The target is an alkyl hydroperoxide reductase subunit C/thiol specific antioxidant domain-containing protein from Gammaproteobacteria.

Target sequence: MIRLFVIATVLWLAAFSCHGQEKVEYKTYVEVGQTLPMTVFGDIQGLQIVLTDSSNNKLLVLFATWCHDSQRAMKAIMASHLATQTNIDIIGIGREESVESLKNFAAEYQLNFPLVADTDRSIYAQFANAGVPRLILIDGNNTIVKTIIAENEQPLAQVQWH

Starting nanobody, numbered sequentially along the chain: QVQLVESGGGLVQAGGSLRLSCVVSGSVSNVKAMGWYRQAPGKQRELVAAITIGGITNYVDSVKGRFTISKDNAKKTVYLQMNSLKPEDTADYFCNLKPKYNRAGSVWGQGTQVTVSS

Predicted structure:
């Protein structure tokens, strides 16, 4: 009598979430009409970014490379007019990211704007408690115009400075 | 020092085609995008088409399906293929290079005139 053991393979669906396994109530520490709490950044190439030197509108993207919603937002930016627009400054802030992880991410997504390694989370913590991606819209006077929790399939739907 | 030189403009009948070229000279680094802008008499300069280093393109709605931007990295050249030309496309066409870091400012070519007769 040959006993056949059938091994059932269970497919584990790993859902990667930008929040981990527990939900935290999102808080935003900046408000529309407020000036930016920080205007000078060092990027992953070792170059300084000074937002107050530019009168362009700005898009600040707070993200994590491992976050699917962040990846979707970055793809959407690069597929949009924002990727080629000369009168908008885009800066990505990698929450708890290394320079190396951000360099790899920029190459993979063919990003064409500066990235900042916020390795100790100190930059992100000035804007929010949790959740990525976050989009912060800033006018030419470095005043916050809009904040967006961009966790949906159309992360750029509300990206308008007027 | 980066310089942009346009060529390929001229007079063409409505429904005709032109191909503009923009040759980049000098050392080029940290580029966000290159593009074509146009300015008709009495109008502001407007974006026509743009292309990123990775080949992502964008167009103003009035030229979609008629104009194609492309690049040849080996020749350091950006092209604008203009098909089905209309009198409304009559303008001075300028090549632009947008650096990744806005402190450097954009680089502009001298322009090339396109005239579409009806």
């Amino acid at each position: 009598m040959i006993r056949l053991f059938v091994i059932a393979t269970v497919l584990w669906l790993a859902a990667f979430s930008c929040h981990g396994q527990e939900k935290v109530e999102y808080k935003t520490y900046v408000e529309v009409g407020q000036t930016l709490p920080m205007t000078v950044f060092g990027d992953i190439q070792g170059l300084q970014i000074v937002l107050t030197d530019s009168s362009n509108n700005k898009l600040l993207v707070l993200f994590a490379t491992w976050c699917h919603d962040s990846q979707r937002a970055m793809k959407a930016i690069m597929a949009s007019h924002l990727a080629t627009q000369t009168n908008i400054d885009i800066i990505g802030i990698g929450r708890e990211e290394s320079v190396e992880s951000l360099k790899n991410f920029a190459a993979e997504y063919q990003l064409n704007f500066p990235l900042v390694a916020d390795t100790d989370r100190s930059i992100y913590a000035q804007f929010a408690n949790a959740g990525v991606p976050r989009l912060i819209l800033i006018d030419g006077n470095n005043t916050i115009v809009k904040t967006i929790i961009a966790e949906n399939e159309q992360p750029l739907a509300q990206v308008q400075w007027h | 020092q980066v310089q942009l030189v346009e060529s390929g403009g001229g007079l063409v009948q409505a429904g005709g085609s032109l191909r503009l070229s923009c040759v980049v000279s000098g050392s080029v680094s940290n580029v966000k995008a290159m593009g074509w802008y146009r300015q008709a008499p009495g109008k502001q300069r407007e974006l026509v088409a743009a292309i990123t280093i990775g080949g992502i393109t964008n167009y103003v709605d009035s030229v979609k399906g008629r104009f194609t931007i492309s690049k040849d990295n080996a020749k350091k050249t950006v092209y604008l293929q203009m098909n089905s030309l209309k009198p409304e496309d009559t303008a001075d066409y300028f090549c632009n290079l947008k650096p990744k870091y806005n402190r450097a400012g954009s680089v502009w070519g001298q322009g090339t005139q396109v005239t579409v007769s009806s």

All structures and binding outcomes described here are computed, and none has been measured.

## Round 1: position 33

The binder receives leucine in place of Ala33, a CDR1 residue that rests against target Thr84. The modelled interface improves, and the variant becomes the running best.

Leu33 still meets Thr84, and its larger nonpolar side chain probably covers that residue more fully. The predicted gain comes although binder Lys32 loses hydrogen bonds to the backbone of target Gln85 and Ile88, and binder Tyr37 loses its bond to target Thr86.

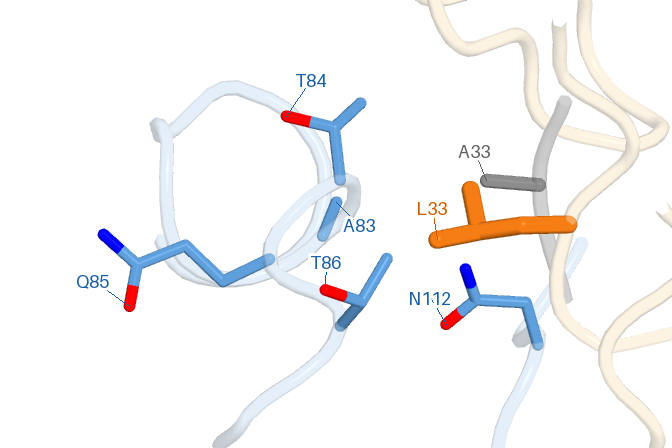
Leucine (orange) in place of Ala33 (gray), with target residues Ala83 to Thr86 and Asn112 in blue. In every panel, a dashed line is a polar contact in that particular model; the discussion ignores those that don't recur across predictions.

## Round 2: position 54

This swap puts phenylalanine in place of Gly54, which lies in CDR2 and only grazes target Gln110. The result is a large predicted loss, so glycine stays.

The variant cannot be placed reliably on the target. The loop may lack room for a side chain here, or may need a backbone shape that glycine adopts most easily.

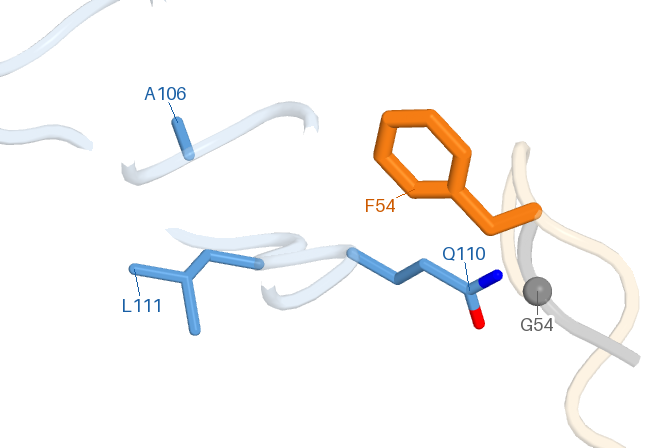
Phenylalanine in place of Gly54, with target Ala106, Gln110 and Leu111.

## Round 3: position 33

Glutamine is tried in place of Leu33, the CDR1 side chain lying against target Thr84. The calculation strongly disfavors it, and leucine is kept.

No dependable bound arrangement emerges. Glutamine is close to leucine in size, which suggests that its polar amide is poorly suited to a spot where nonpolar packing serves.

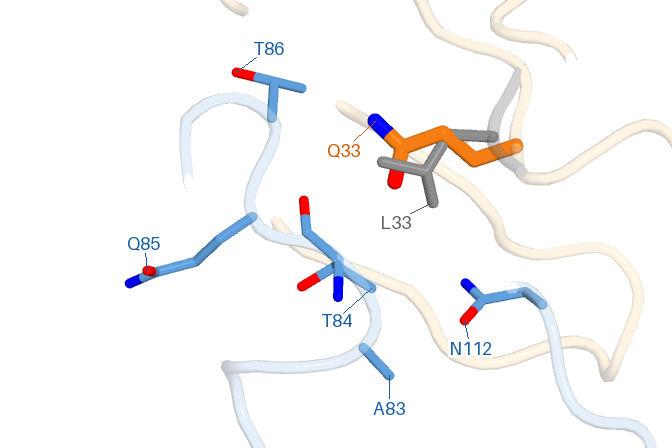
Glutamine in place of Leu33, overlaid on the earlier design's pose, with target Ala83 to Thr86 and Asn112.

## Round 4: position 54

The binder takes glutamate in place of Gly54, at the marginal contact between CDR2 and target Gln110. It is a much poorer predicted binder, and the running best stands.

Its position on the target is uncertain. Since an acidic side chain fares like an aromatic one, the loss of glycine itself is a likelier cause than the added charge.

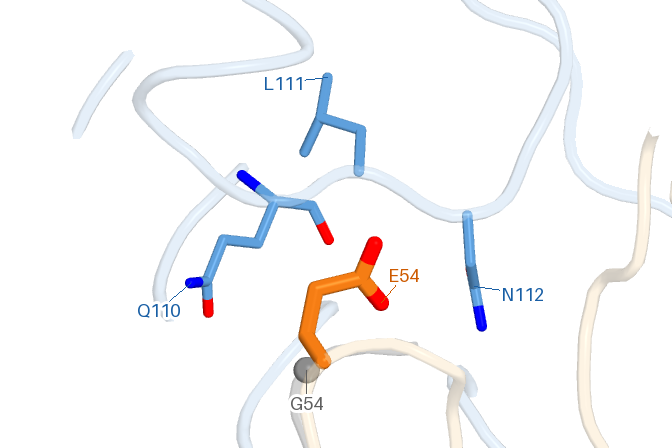
Glutamate in place of Gly54, with target Gln110, Leu111 and Asn112.

## Round 5: position 101

Aspartate goes in place of Tyr101 in CDR3. The tyrosine hydrogen-bonds to target Asp43 and packs against it and target Leu47, Ile49 and Pro114. The modelled interface deteriorates sharply, and the swap is dropped.

There is no trustworthy complex to inspect. Aspartate is probably too short and polar for this largely hydrophobic patch, and would bring a like charge toward Asp43.

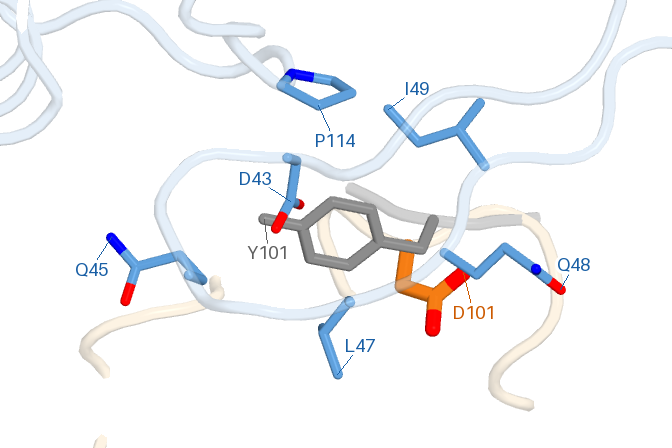
Aspartate in place of Tyr101, with target Asp43, Leu47, Ile49 and Pro114.

## Round 6: positions 58 and 100

This round combines threonine in place of Asn58 in CDR2 with methionine in place of Lys100 in CDR3. The asparagine contacts target Thr84, and the lysine lies along target Asn112 and Phe113. The pair yields a predicted gain, and both swaps enter the running best.

Thr58 and Met100 keep those contacts, and Met100 also reaches target Pro114. Binder Ile56 now meets target Met78, while binder Thr52 leaves target Ala83. An uncharged, flexible chain plausibly suits the Phe113 and Pro114 surface, but neither swap can be credited alone.

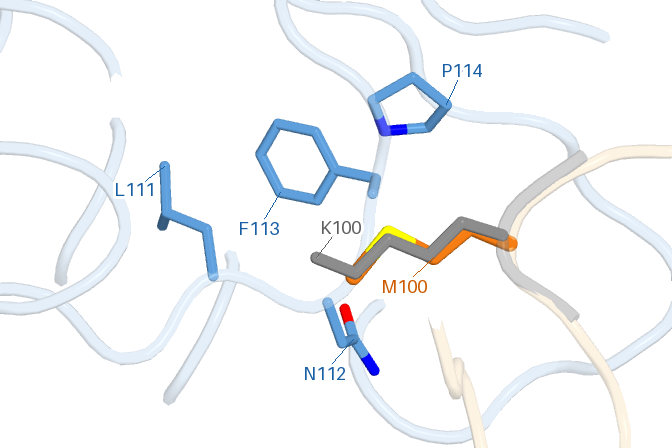
Methionine in place of Lys100, with target Leu111 to Pro114.

## Round 7: positions 101 and 103

CDR3 receives leucine in place of Tyr101 and proline in place of Arg103. The tyrosine bonds to target Asp43 and covers target Leu47, Ile49 and Pro114; the arginine lies against target Val50 and forms a salt bridge with target Asp53. The combination is strongly disfavored by the calculation and is set aside.

No reliable binding mode is found. Leucine cannot supply the hydrogen bond, while proline removes the charge and constrains the loop, so either or both could be responsible.

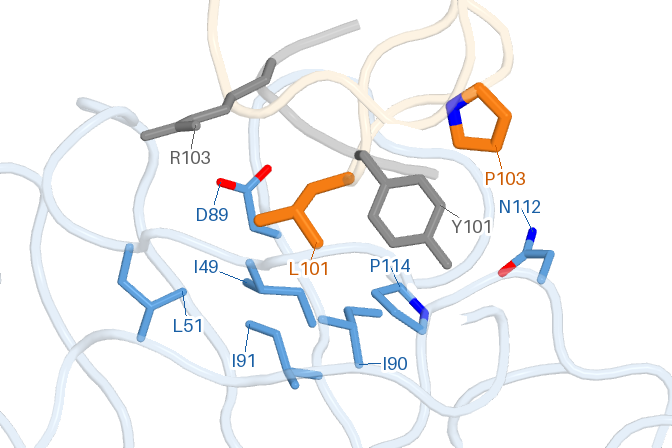
Leucine in place of Tyr101 and proline in place of Arg103, with target Ile49, Leu51, Asp89 and Pro114.

## Round 8: position 103

The swap is glycine in place of Arg103, the CDR3 partner of target Val50 and Asp53. A large predicted loss follows, and arginine remains.

The variant has no well-defined placement. This single change shows that the model depends on Arg103, probably for its salt bridge and packing, though glycine may also loosen the loop.

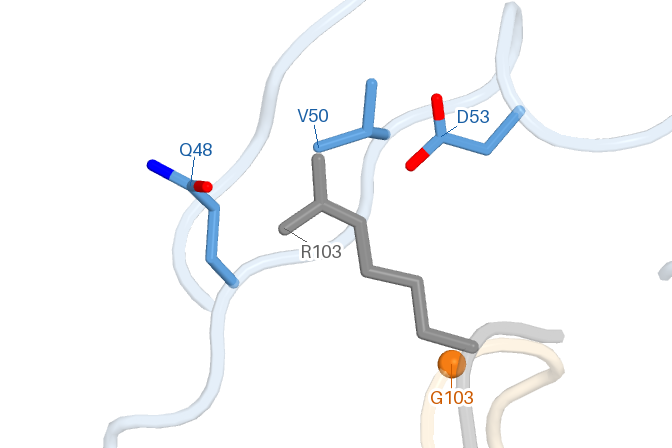
Glycine in place of Arg103, overlaid on the earlier design's pose, with target Gln48, Val50 and Asp53.

## Round 9: positions 32 and 103

Leucine in place of Lys32 accompanies glycine in place of Arg103. The CDR1 lysine bonds through its backbone to target Asn112, and the arginine engages target Val50 and Asp53. The variant is a far poorer predicted binder, and neither swap is retained.

The complex is too uncertain to interpret. Because removing Arg103 is already enough for such a result, the effect of Leu32 is unknown.

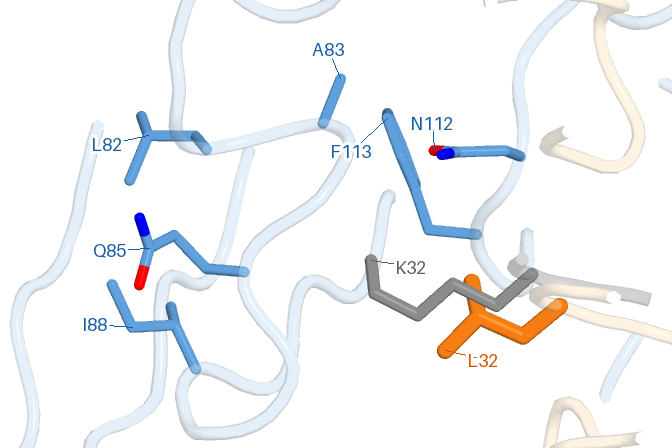
Leucine in place of Lys32, with target Leu82, Gln85, Ile88 and Asn112.

## Round 10: position 54

Asparagine is tested in place of Gly54, where CDR2 brushes target Gln110. The modelled interface deteriorates greatly, leaving the running best unchanged.

No convincing complex forms in the model. Asparagine can often adopt backbone angles typical of glycine, so this result hints at a strict limit on space or loop geometry.

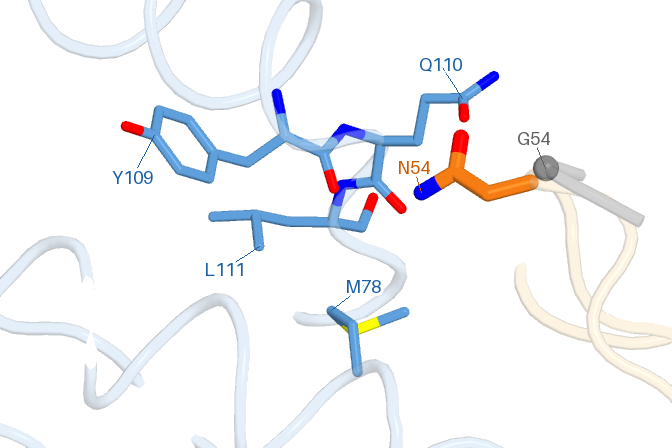
Asparagine in place of Gly54, overlaid on the earlier design's pose, with target Met78 and Tyr109 to Leu111.

## Round 11: position 53

The binder carries leucine in place of Ile53, a CDR2 residue in faint contact with target Gln110 and Leu111. Predicted binding is about the same, and isoleucine stays.

Leu53 makes no persistent target contact. Binder Ile56 also parts from target Met78, and binder Asn102 from target Ser54, which suggests that these contacts contribute little.

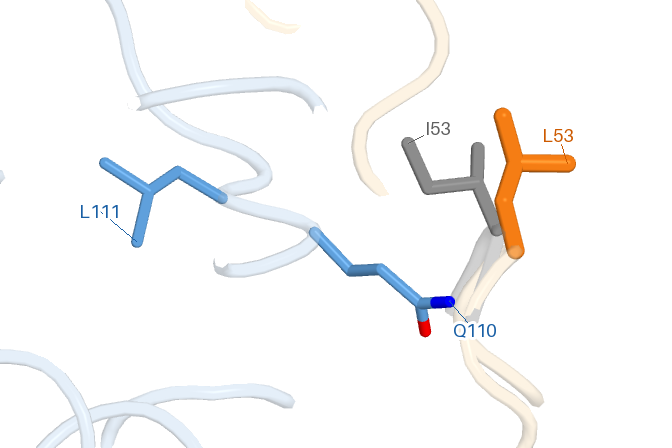
Leucine in place of Ile53, with target Gln110 and Leu111.

## Round 12: position 56

This swap puts threonine in place of Ile56, which sits in CDR2 against target Met78. It brings a large predicted gain and joins the running best.

Thr56 hydrogen-bonds to the backbone of Met78, in a target helix. Binder Thr52 and Ile53 now pack against target Ala83 and Gln110, respectively, while binder Asn102 loses its packing with target Ser54. Threonine keeps a branched shape but is smaller and adds a hydroxyl, which may anchor the loop and let it settle closer.

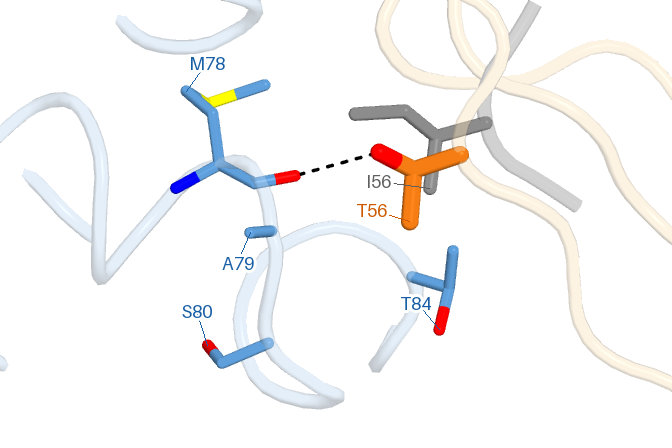
Threonine in place of Ile56, with target Met78, Ala79, Ser80 and Thr84.

## Round 13: position 54

Arginine goes in place of Gly54, the CDR2 residue that still only skims target Gln110. The calculation disfavors it heavily, and glycine is retained.

The binding geometry is unresolved. Aromatic, acidic, neutral polar and basic replacements all behave alike, pointing to a need for glycine's small size or backbone freedom.

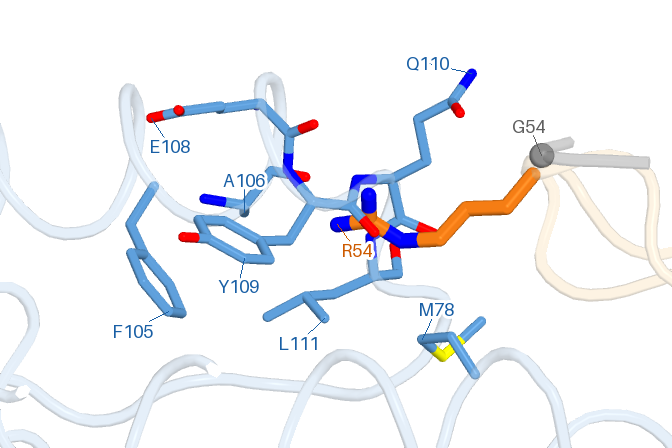
Arginine in place of Gly54, overlaid on the earlier design's pose, with target Met78, Phe105 and Glu108 to Leu111.

## Round 14: position 30

CDR1 takes glycine in place of Asn30, which lightly touches target Gln45 and Leu47. The outcome is a predicted loss, and the swap is discarded.

Gly30 has no lasting contact with the target. Such faint contacts do not readily explain the result; added loop flexibility is one possibility.

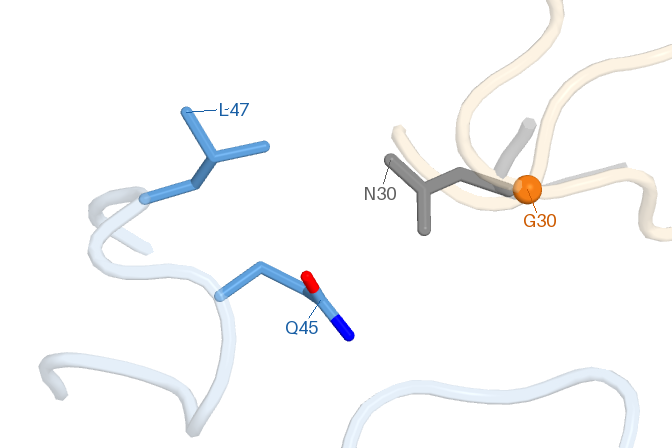
Glycine in place of Asn30, with target Gln45 and Leu47.

## Round 15: position 53

Serine is tried in place of Ile53, the CDR2 residue now packed against target Gln110. The calculation shows no clear preference, so the running best keeps isoleucine.

Ser53 only grazes Gln110. With both leucine and serine tolerated, side-chain packing at this position appears dispensable.

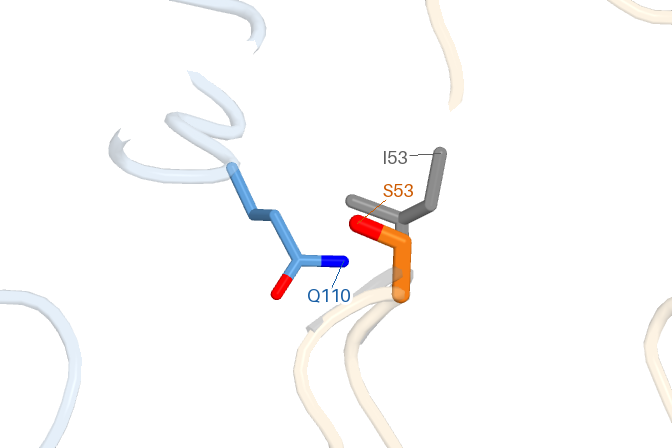
Serine in place of Ile53, with target Gln110.

## Round 16: position 100

The binder receives histidine in place of Met100, the CDR3 residue spanning target Asn112, Phe113 and Pro114. It becomes a much poorer predicted binder, and methionine stays.

The model cannot seat this variant with confidence. Lysine and methionine are both accommodated here, so the surface may call for a long, flexible chain that a rigid polar ring cannot imitate.

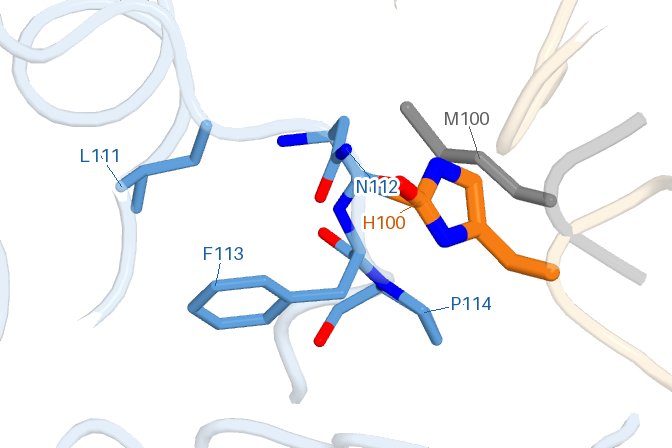
Histidine in place of Met100, with target Leu111 to Pro114.

## Round 17: position 104

The swap is isoleucine in place of Ala104, a CDR3 residue without a consistent target contact. It is favored by the calculation and carried forward.

Ile104 just reaches target Leu47. Binder Asn30 gains packing against target Gln45, while binder Asn102 loses a hydrogen bond to target Ser54. Extra nonpolar surface near Leu47 or a stiffer loop may help, but the contacts do not settle the cause.

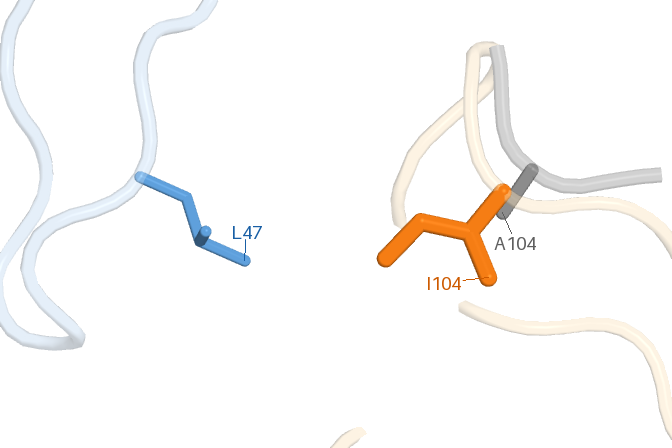
Isoleucine in place of Ala104, with target Leu47.

## The resulting design

The overall best design carries Leu33, Thr56, Thr58, Met100 and Ile104. It is a far better predicted binder than the starting nanobody, and its interface is modelled with confidence.

Final sequence: QVQLVESGGGLVQAGGSLRLSCVVSGSVSNVKLMGWYRQAPGKQRELVAAITIGGTTTYVDSVKGRFTISKDNAKKTVYLQMNSLKPEDTADYFCNLKPMYNRIGSVWGQGTQVTVSS

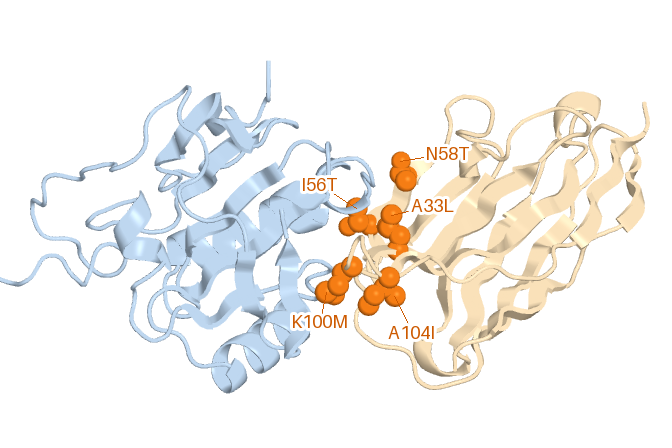
The whole final complex, with the target in pale blue, the binder in pale orange and side chains that differ from the start as orange spheres.

In the binder's CDR3, the predictions favor tyrosine at 101, bonding to target Asp43 and covering target Leu47, Ile49 and Pro114, and a flexible chain such as methionine at 100, across target Asn112 to Pro114. They also favor keeping Arg103, although its earlier salt bridge to target Asp53 is not among the final contacts, and isoleucine over alanine at 104.

Along the target's helical surface, they favor nonpolar leucine at binder position 33, against target Thr84, and a small hydroxyl-bearing residue, threonine, at 56, for the backbone of target Met78. Binder Thr58 also meets Thr84, though its benefit is seen only jointly with Met100. Binder Lys32, Lys98 and Asn102 add contacts whose individual value is untested, while position 53 is tolerant.

The predictions argue against replacing binder Gly54, and against glutamine at 33, histidine at 100, aspartate at 101, or glycine at 30 or 103.